Side-chain edits in a minibinder for a STAS/SEC14 domain-containing protein

The target is a STAS/SEC14 domain-containing protein from Cytophagales.

Target sequence: MISPTTRSFLDLAYRPDLHLVVGRWLRQASLPELQQGYLDMLELAAAHQCPYWLLDARRRIDTDKEVMHWMLDRFTPQLPLRLSGQRSYLAYLVAPLHLRDAASGENFPPAHFFEDKPFMAERFTDEADAVAWLLGCQPAPRT

Starting minibinder sequence: PKFSKEEFERFYKKFVELMEKEGVDYSLYTEEEQKFIKAFVNLFVERMEKRGATEKEVEERLYELLMSNLEGVKKDNEAKKKQ

Modelled complex:
């Protein structure tokens, strides 16, 4: 097991029983804090070659456009490189209010958008649903 | 500028060449793994194209992306050799 979080804004753990990286944002984080948190998650995921991430963002209030640009331009290209070409699956756990916000819902790509992408992302309000989705993305034990 | 399908293929092939020049054995990736590596290169190039990047700027950024991750990539690649 990799050690727990070293950040005041992010609780990070690898669940070997589920083969999931779990990152829980503990408060609204600044742009540099968000960037560092994602890089910390990548290092943990690479150490375990784990492309299945539960991202608890229920305590975050907003999404900054600069974060989105950085994610697309700098961060997501690192995923297949560090995870040996594996497709990554990111389950975002969000507060229910975030799903009722029309602007927020309209900006999140539908699942079929990701079909030809090296990563997939989906939003959930129930942690059990998010975990079930991630486990369903994992390959069957044989064949 | 809008890149052609041939230019996208050239960017991908150049990226693989850079990996191999740096000691990464690309053949150790499975076909599915290579597919997703290609998909990320295409997405990265598409994002830069949307921002008006030139072919040279794309090549420079792909090189920087590889070099900033190279230690980890090589480590994982060496692990694949041990099977």
């Amino acid at each position: 097991m990799i050690s727990p979080t070293t950040r005041s804004f992010l609780d990070l753990a690898y669940r070997p029983d589920l083969h999931l990286v779990v990152g829980r944002w503990l408060r609204q984080a600044s742009l540099p804090e968000l960037q560092q948190g994602y890089l910390d998650m990548l290092e943990l995921a690479a150490a375990h070659q784990c492309p299945y991430w539960l991202l608890d963002a229920r305590r975050r209030i907003d999404t900054d456009k600069e974060v989105m640009h950085w994610m697309l331009d700098r961060f997501t290209p690192q995923l297949p490189l560090r995870l040996s070409g594996q497709r990554s699956y990111l389950a975002y756990l969000v507060a229910p209010l975030h799903l009722r916000d029309a602007a927020s819902g309209e900006n999140f790509p539908p699942a079929h958008f990701f079909e030809d992408k090296p990563f997939m992302a989906e939003r959930f309000t129930d942690e059990a649903d998010a975990v079930a989705w991630l486990l369903g993305c994992q390959p069957a034990p044989r064949t | 500028p809008k890149f052609s399908k041939e230019e996208f293929e050239r960017f991908y092939k150049k990226f693989v060449e850079l990996m191999e020049k740096e000691g990464v054995d690309y053949s150790l990736y499975t076909e599915e793994e290579q597919k997703f590596i290609k998909a990320f290169v295409n997405l990265f190039v598409e994002r830069m194209e949307k921002r008006g990047a030139t072919e040279k700027e794309v090549e420079e950024r792909l090189y920087e992306l590889l070099m900033s991750n190279l230690e980890g990539v090589k480590k994982d690649n060496e692990a694949k050799k041990k099977q």

Every structure here is computed, and every outcome comes from comparing predicted interfaces rather than from measurement.

With leucine in place of Phe36, in the binder's second helix, the predicted complex seems about as tightly bound as the starting design, which remains the incumbent, or best design so far. Phenylalanine rests against the target's Arg87 and Pro118, whereas leucine meets the target's Leu97, Leu99 and Arg100. The binder has settled into a different pose, so the tie says little about how leucine suits the original site.

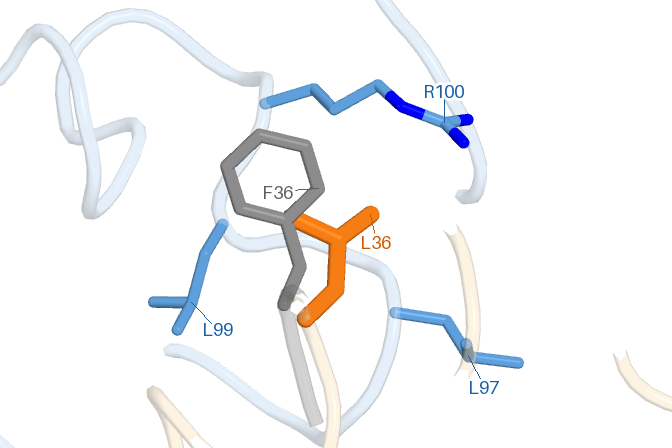
Leucine (orange) in place of binder Phe36 (gray), with the old binder laid onto the new pose and target Leu97, Leu99 and Arg100 in blue. Each close-up shows one of several predicted models, with close polar atoms joined by dashes; only those that persist from model to model count as bonds in the text.

In the model, asparagine in place of Phe36 appears to leave the binder far better at binding the target. The ring's packing against target Arg87 and Pro118 gives way to a hydrogen bond with the backbone of target Gly85. A small amide probably suits the exposed backbone of this loop, and the mutant becomes the incumbent.

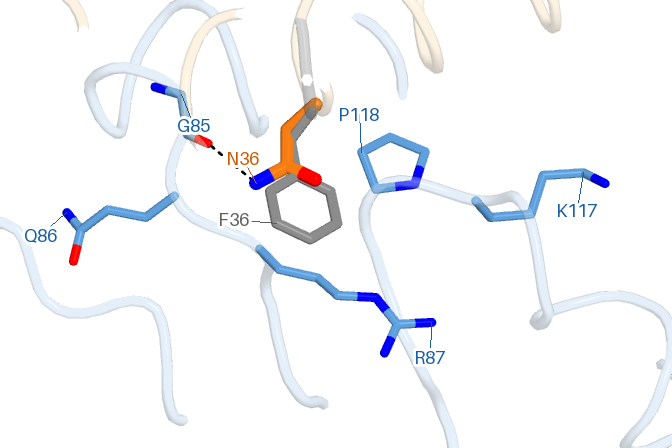
Asparagine in place of binder Phe36, with target Gly85, Gln86, Arg87, Lys117 and Pro118.

Once isoleucine is put in place of Arg47, further along the second helix, the predicted interaction is severely undermined. Arginine lies against target Leu72 and forms a salt bridge with target Asp73, which a short, uncharged side chain cannot do. The mutant cannot be placed reliably on the target, so its own contacts are unknown. Arg47 stays.

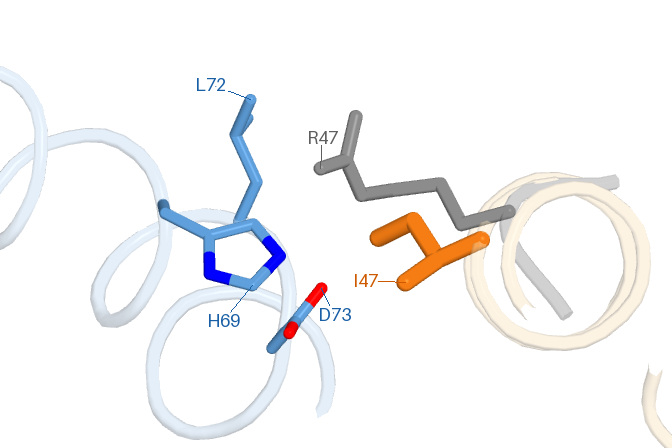
Isoleucine in place of binder Arg47, with target His69, Leu72 and Asp73.

With methionine in place of Asn36, the modelled complex seems far more loosely bound. Methionine leans on target Arg87 and Pro118, much as phenylalanine does, and gives up the hydrogen bond to target Gly85. This suggests that the polar contact is worth more here than nonpolar packing, and asparagine is kept.

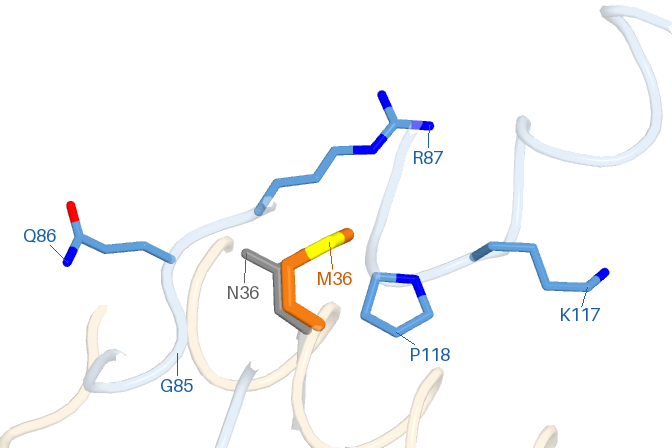
Methionine in place of binder Asn36, with target Gly85, Arg87 and Pro118.

Alanine in place of Arg47 is predicted to leave the binder far worse at binding the target, so the incumbent stands. As with isoleucine, no trustworthy pose emerges. Both replacements lack arginine's length and charge, so the likely cause is the loss of its reach to target Leu72 and Asp73.

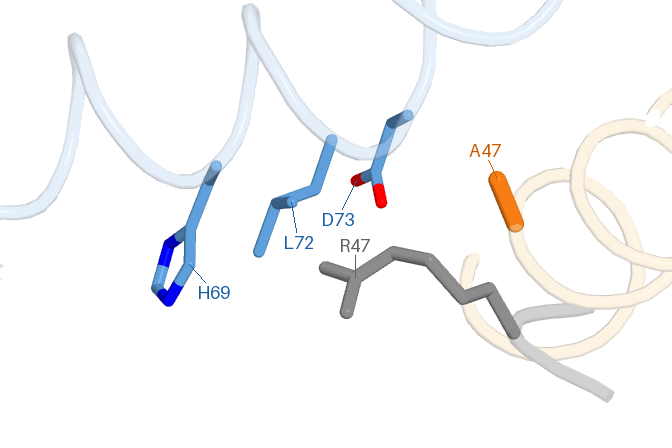
Alanine in place of binder Arg47, with target His69, Leu72 and Asp73.

Once isoleucine stands in place of Val73, in the binder's third helix, the computed interaction is weakened. Either side chain touches target Leu81, but the mutant loses a hydrogen bond between binder Asp76 and target Gln49. The extra carbon finds no new partner and may nudge this end of the helix out of position. Valine remains.

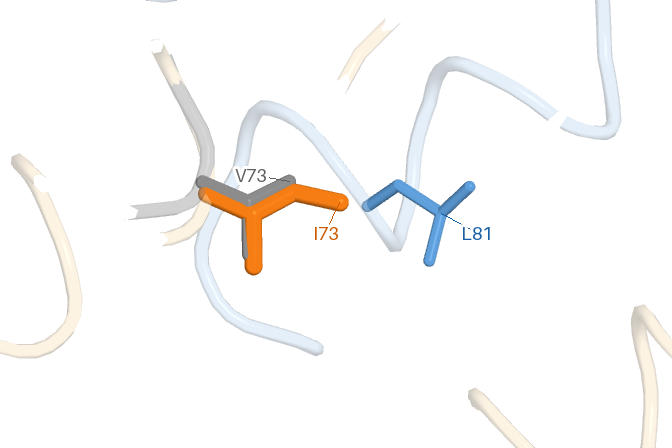
Isoleucine in place of binder Val73, with target Leu81.

With isoleucine in place of Asp76, a turn further along the third helix, the predicted complex seems more tightly bound. The hydrogen bond to target Gln49 is traded for packing against target Arg82 and Ser84, and binder Ile37 gains contact with target Pro80. Even polar residues offer carbon atoms to pack against, and here that appears to more than repay the lost bond. Ile76 joins Asn36 in the incumbent.

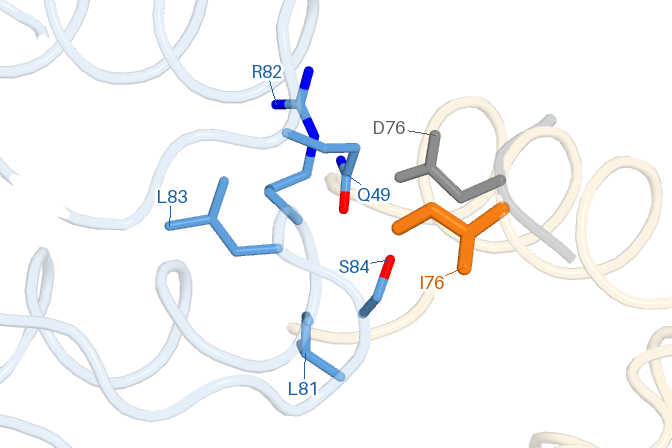
Isoleucine in place of binder Asp76, with target Gln49, Arg82 and Ser84.

In the model, aspartate in place of Glu33, in the second helix, leaves the binder far worse at binding, and the edit is dropped. Glutamate touches target Ser84 and Gly85, while aspartate, equally charged but a carbon shorter, reaches only Gly85. Yet binder Asn69 gains hydrogen bonds to target Gln78 and Arg82, and binder Arg61 gains packing against target Arg74. The contacts do not explain so large a loss.

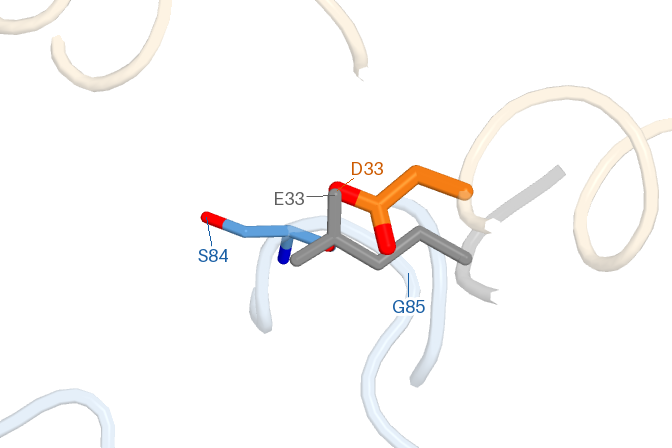
Aspartate in place of binder Glu33, with target Ser84 and Gly85.

Once aspartate is put in place of Asn69, in the third helix, the predicted interaction is badly undermined. Asparagine sits against target Arg82, so a negative charge might look attractive, but the model finds no dependable arrangement for the mutant. One possibility is that the site needs the amide's ability to donate a hydrogen bond, which aspartate lacks. Asn69 is retained.

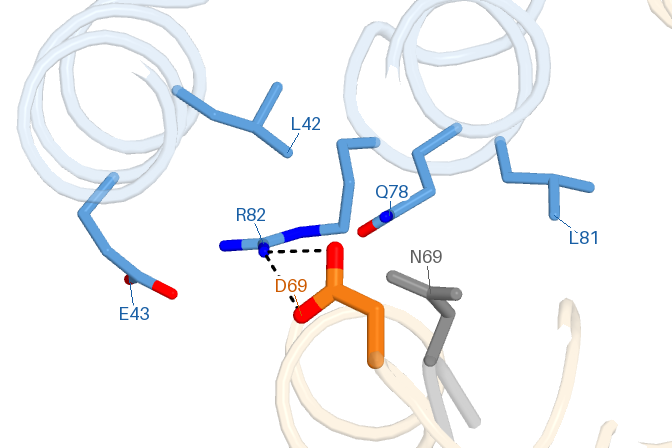
Aspartate in place of binder Asn69, with target Leu42, Glu43, Gln78, Leu81 and Arg82.

With valine in place of Phe44, in the second helix, the modelled complex seems more tightly bound. Valine keeps the contact with target Pro77. Binder Asn36, Ala39 and Arg61 gain packing against target Arg87, Pro118 and Arg74 respectively, though binder Ile37 parts from target Gly85. Removing the bulky ring may let neighboring residues settle closer to the target. Val44 is carried forward.

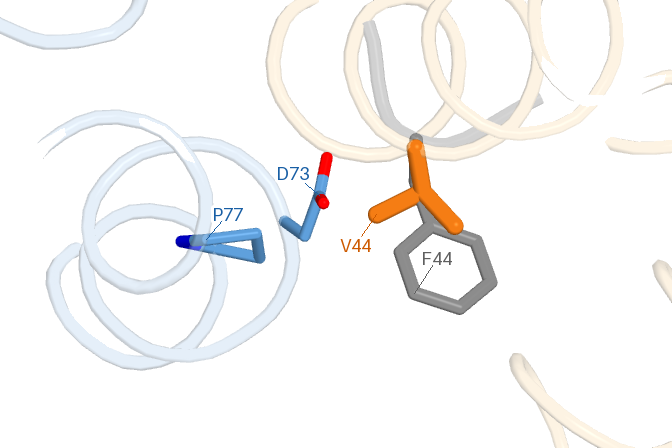
Valine in place of binder Phe44, with target Asp73 and Pro77.

Glutamate in place of Arg61, in the third helix, is predicted to leave the binder far worse at binding the target. Arg61 lies against target Arg74 despite their like charges, so reversing the charge might promise a salt bridge. Instead, glutamate finds no lasting partner, and binder Leu65 loses target Leu81. New packing of binder Asn36 and Ile37 against target Gly85 apparently cannot offset the third helix's losses, and Arg61 stays.

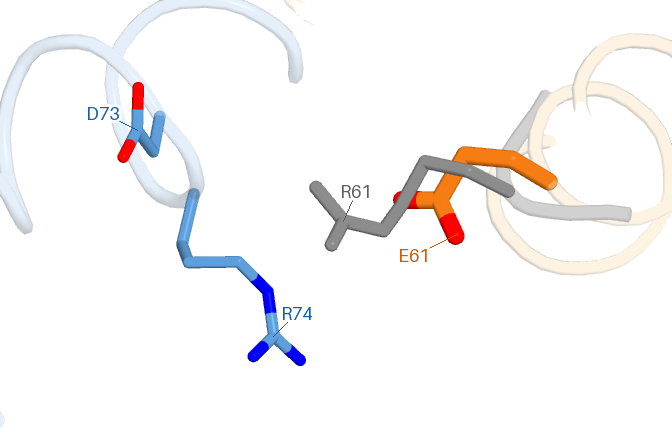
Glutamate in place of binder Arg61, with target Asp73 and Arg74.

Once alanine stands in place of Phe40, in the middle of the second helix, the computed interaction is strengthened. The position keeps target Pro77 and Pro80 and exchanges target Leu81 for Pro118. Binder Leu43 also reaches Pro118, and binder Glu46 forms a salt bridge with target Lys117. In return, binder Ile37 shifts from target Pro80 to Gly85, and binder Asn69 loses a hydrogen bond to target Arg82. The smaller side chain may let the helix approach the target loop that carries Lys117 and Pro118. This mutant becomes the incumbent.

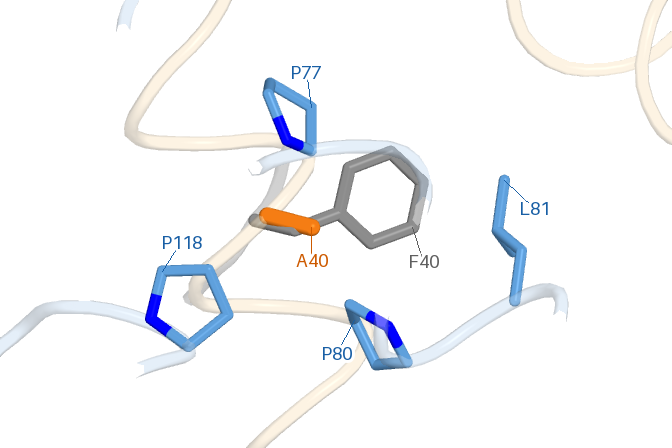
Alanine in place of binder Phe40, with target Pro77, Pro80, Leu81 and Pro118.

With tyrosine in place of Arg47, the predicted complex seems about as tightly bound, and the incumbent is unchanged. The ring lies against target His69, Leu72 and Asp73, without arginine's hydrogen bond to His69 or salt bridge to Asp73. Binder Glu46 and Arg51 lose their salt bridges too, while binder Arg61 gains one with target Asp73. Broad packing and this substitute bridge may compensate, so position 47 need not be charged in this background.

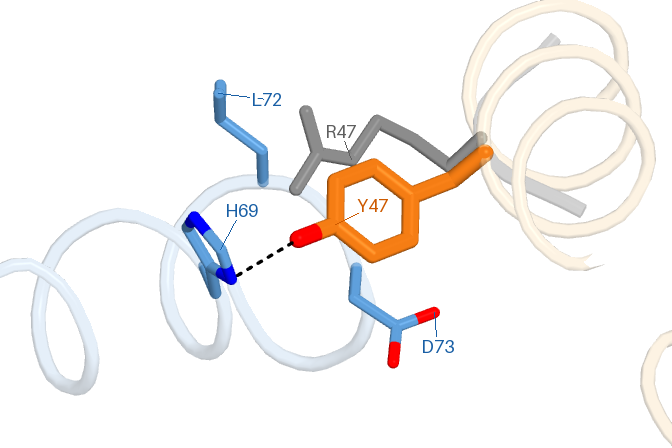
Tyrosine in place of binder Arg47, with target His69, Leu72 and Asp73.

In the model, glycine in place of Glu33 appears to leave the binder no better or worse at binding, so glutamate stays. Glycine only grazes target Gly85, which binder Tyr29 now contacts instead of binder Ile37, and binder Leu43 loses target Pro118. Since the whole side chain can go, lost reach alone is an unlikely explanation for the aspartate result, although that edit is made on a different incumbent.

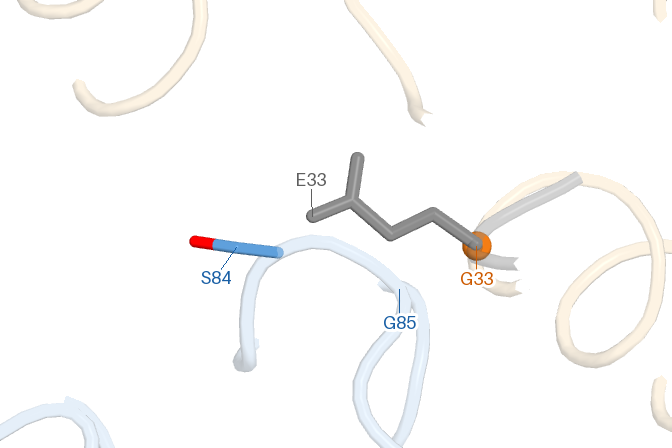
Glycine in place of binder Glu33, with target Ser84 and Gly85.

Once methionine is put in place of Arg51, late in the second helix, the predicted interaction is preserved at about the incumbent's level. The salt bridge to target Asp73 disappears, and methionine makes no consistent contact of its own. That bridge may be dispensable because binder Arg47 already pairs with the same aspartate. The edit is not carried forward.

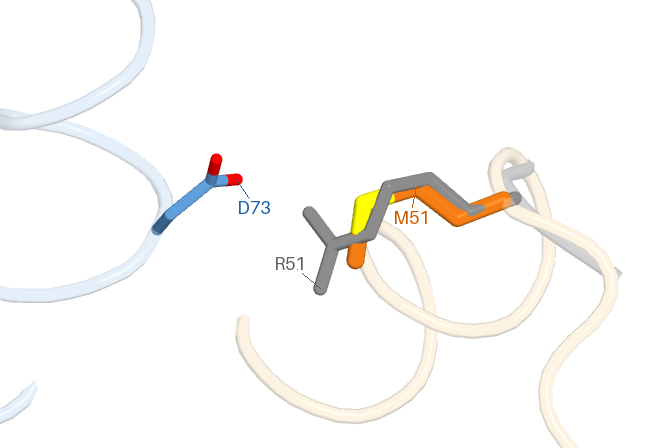
Methionine in place of binder Arg51, with target Asp73.

With leucine in place of Val73, the modelled complex seems about as tightly bound, and valine is kept. Leucine still meets target Leu81, which binder Ile37 and Asn69 now touch as well. Meanwhile, target Gln78 loses its packing with binder Leu65 and its hydrogen bond with binder Asn69, so gains and losses plausibly cancel. Isoleucine is the same size and fares worse, which hints that shape or background matters more than bulk.

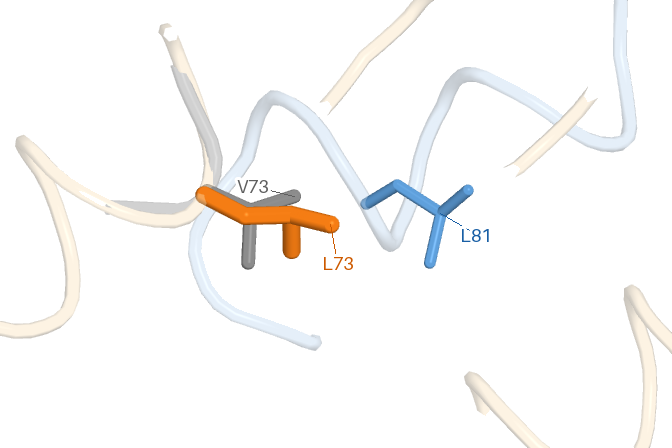
Leucine in place of binder Val73, with target Leu81.

The best design overall combines asparagine in place of Phe36, alanine in place of Phe40, valine in place of Phe44 and isoleucine in place of Asp76. It is predicted to bind far better than the start, and its interface is modelled with confidence.

Final minibinder sequence: PKFSKEEFERFYKKFVELMEKEGVDYSLYTEEEQKNIKAAVNLVVERMEKRGATEKEVEERLYELLMSNLEGVKKINEAKKKQ

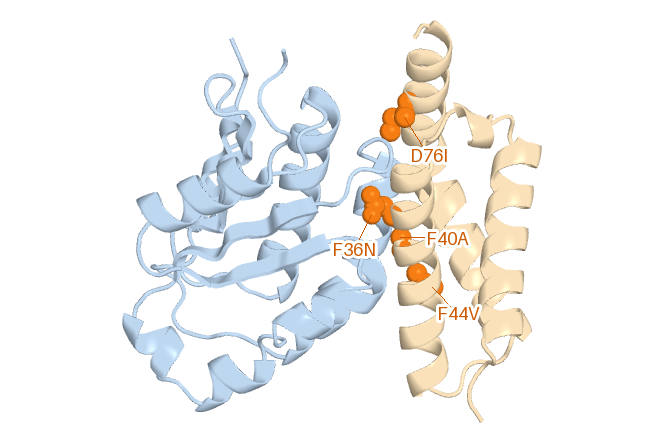
The whole final complex, with the target in pale blue, the binder in pale orange and the side chains that differ from the start as orange spheres.

The predictions favor a binder that covers the target's Pro77, Pro80 and Leu81 with nonpolar side chains of modest size. Alanine at binder position 40 and valine at 44 each do better than phenylalanine, while binder Phe15, Leu43, Leu65 and Val73 complete the patch. At position 73, leucine is tolerated and isoleucine is disfavored. Toward the target loop that follows Arg82, the predictions prefer asparagine at binder position 36, where it can hydrogen bond to the backbone of target Gly85, over phenylalanine or methionine. They also prefer isoleucine to aspartate at binder position 76, against target Arg82 and Ser84.

Around target Leu72 and Asp73, the predictions favor a long side chain with a polar tip at binder position 47, either arginine or tyrosine, and disfavor isoleucine and alanine. The binder's Arg51 salt bridge and Glu33 side chain each seem expendable in the final design. Aspartate at binder position 33 or 69 and glutamate at 61 all carry large predicted penalties, the latter two even though a target arginine lies close by.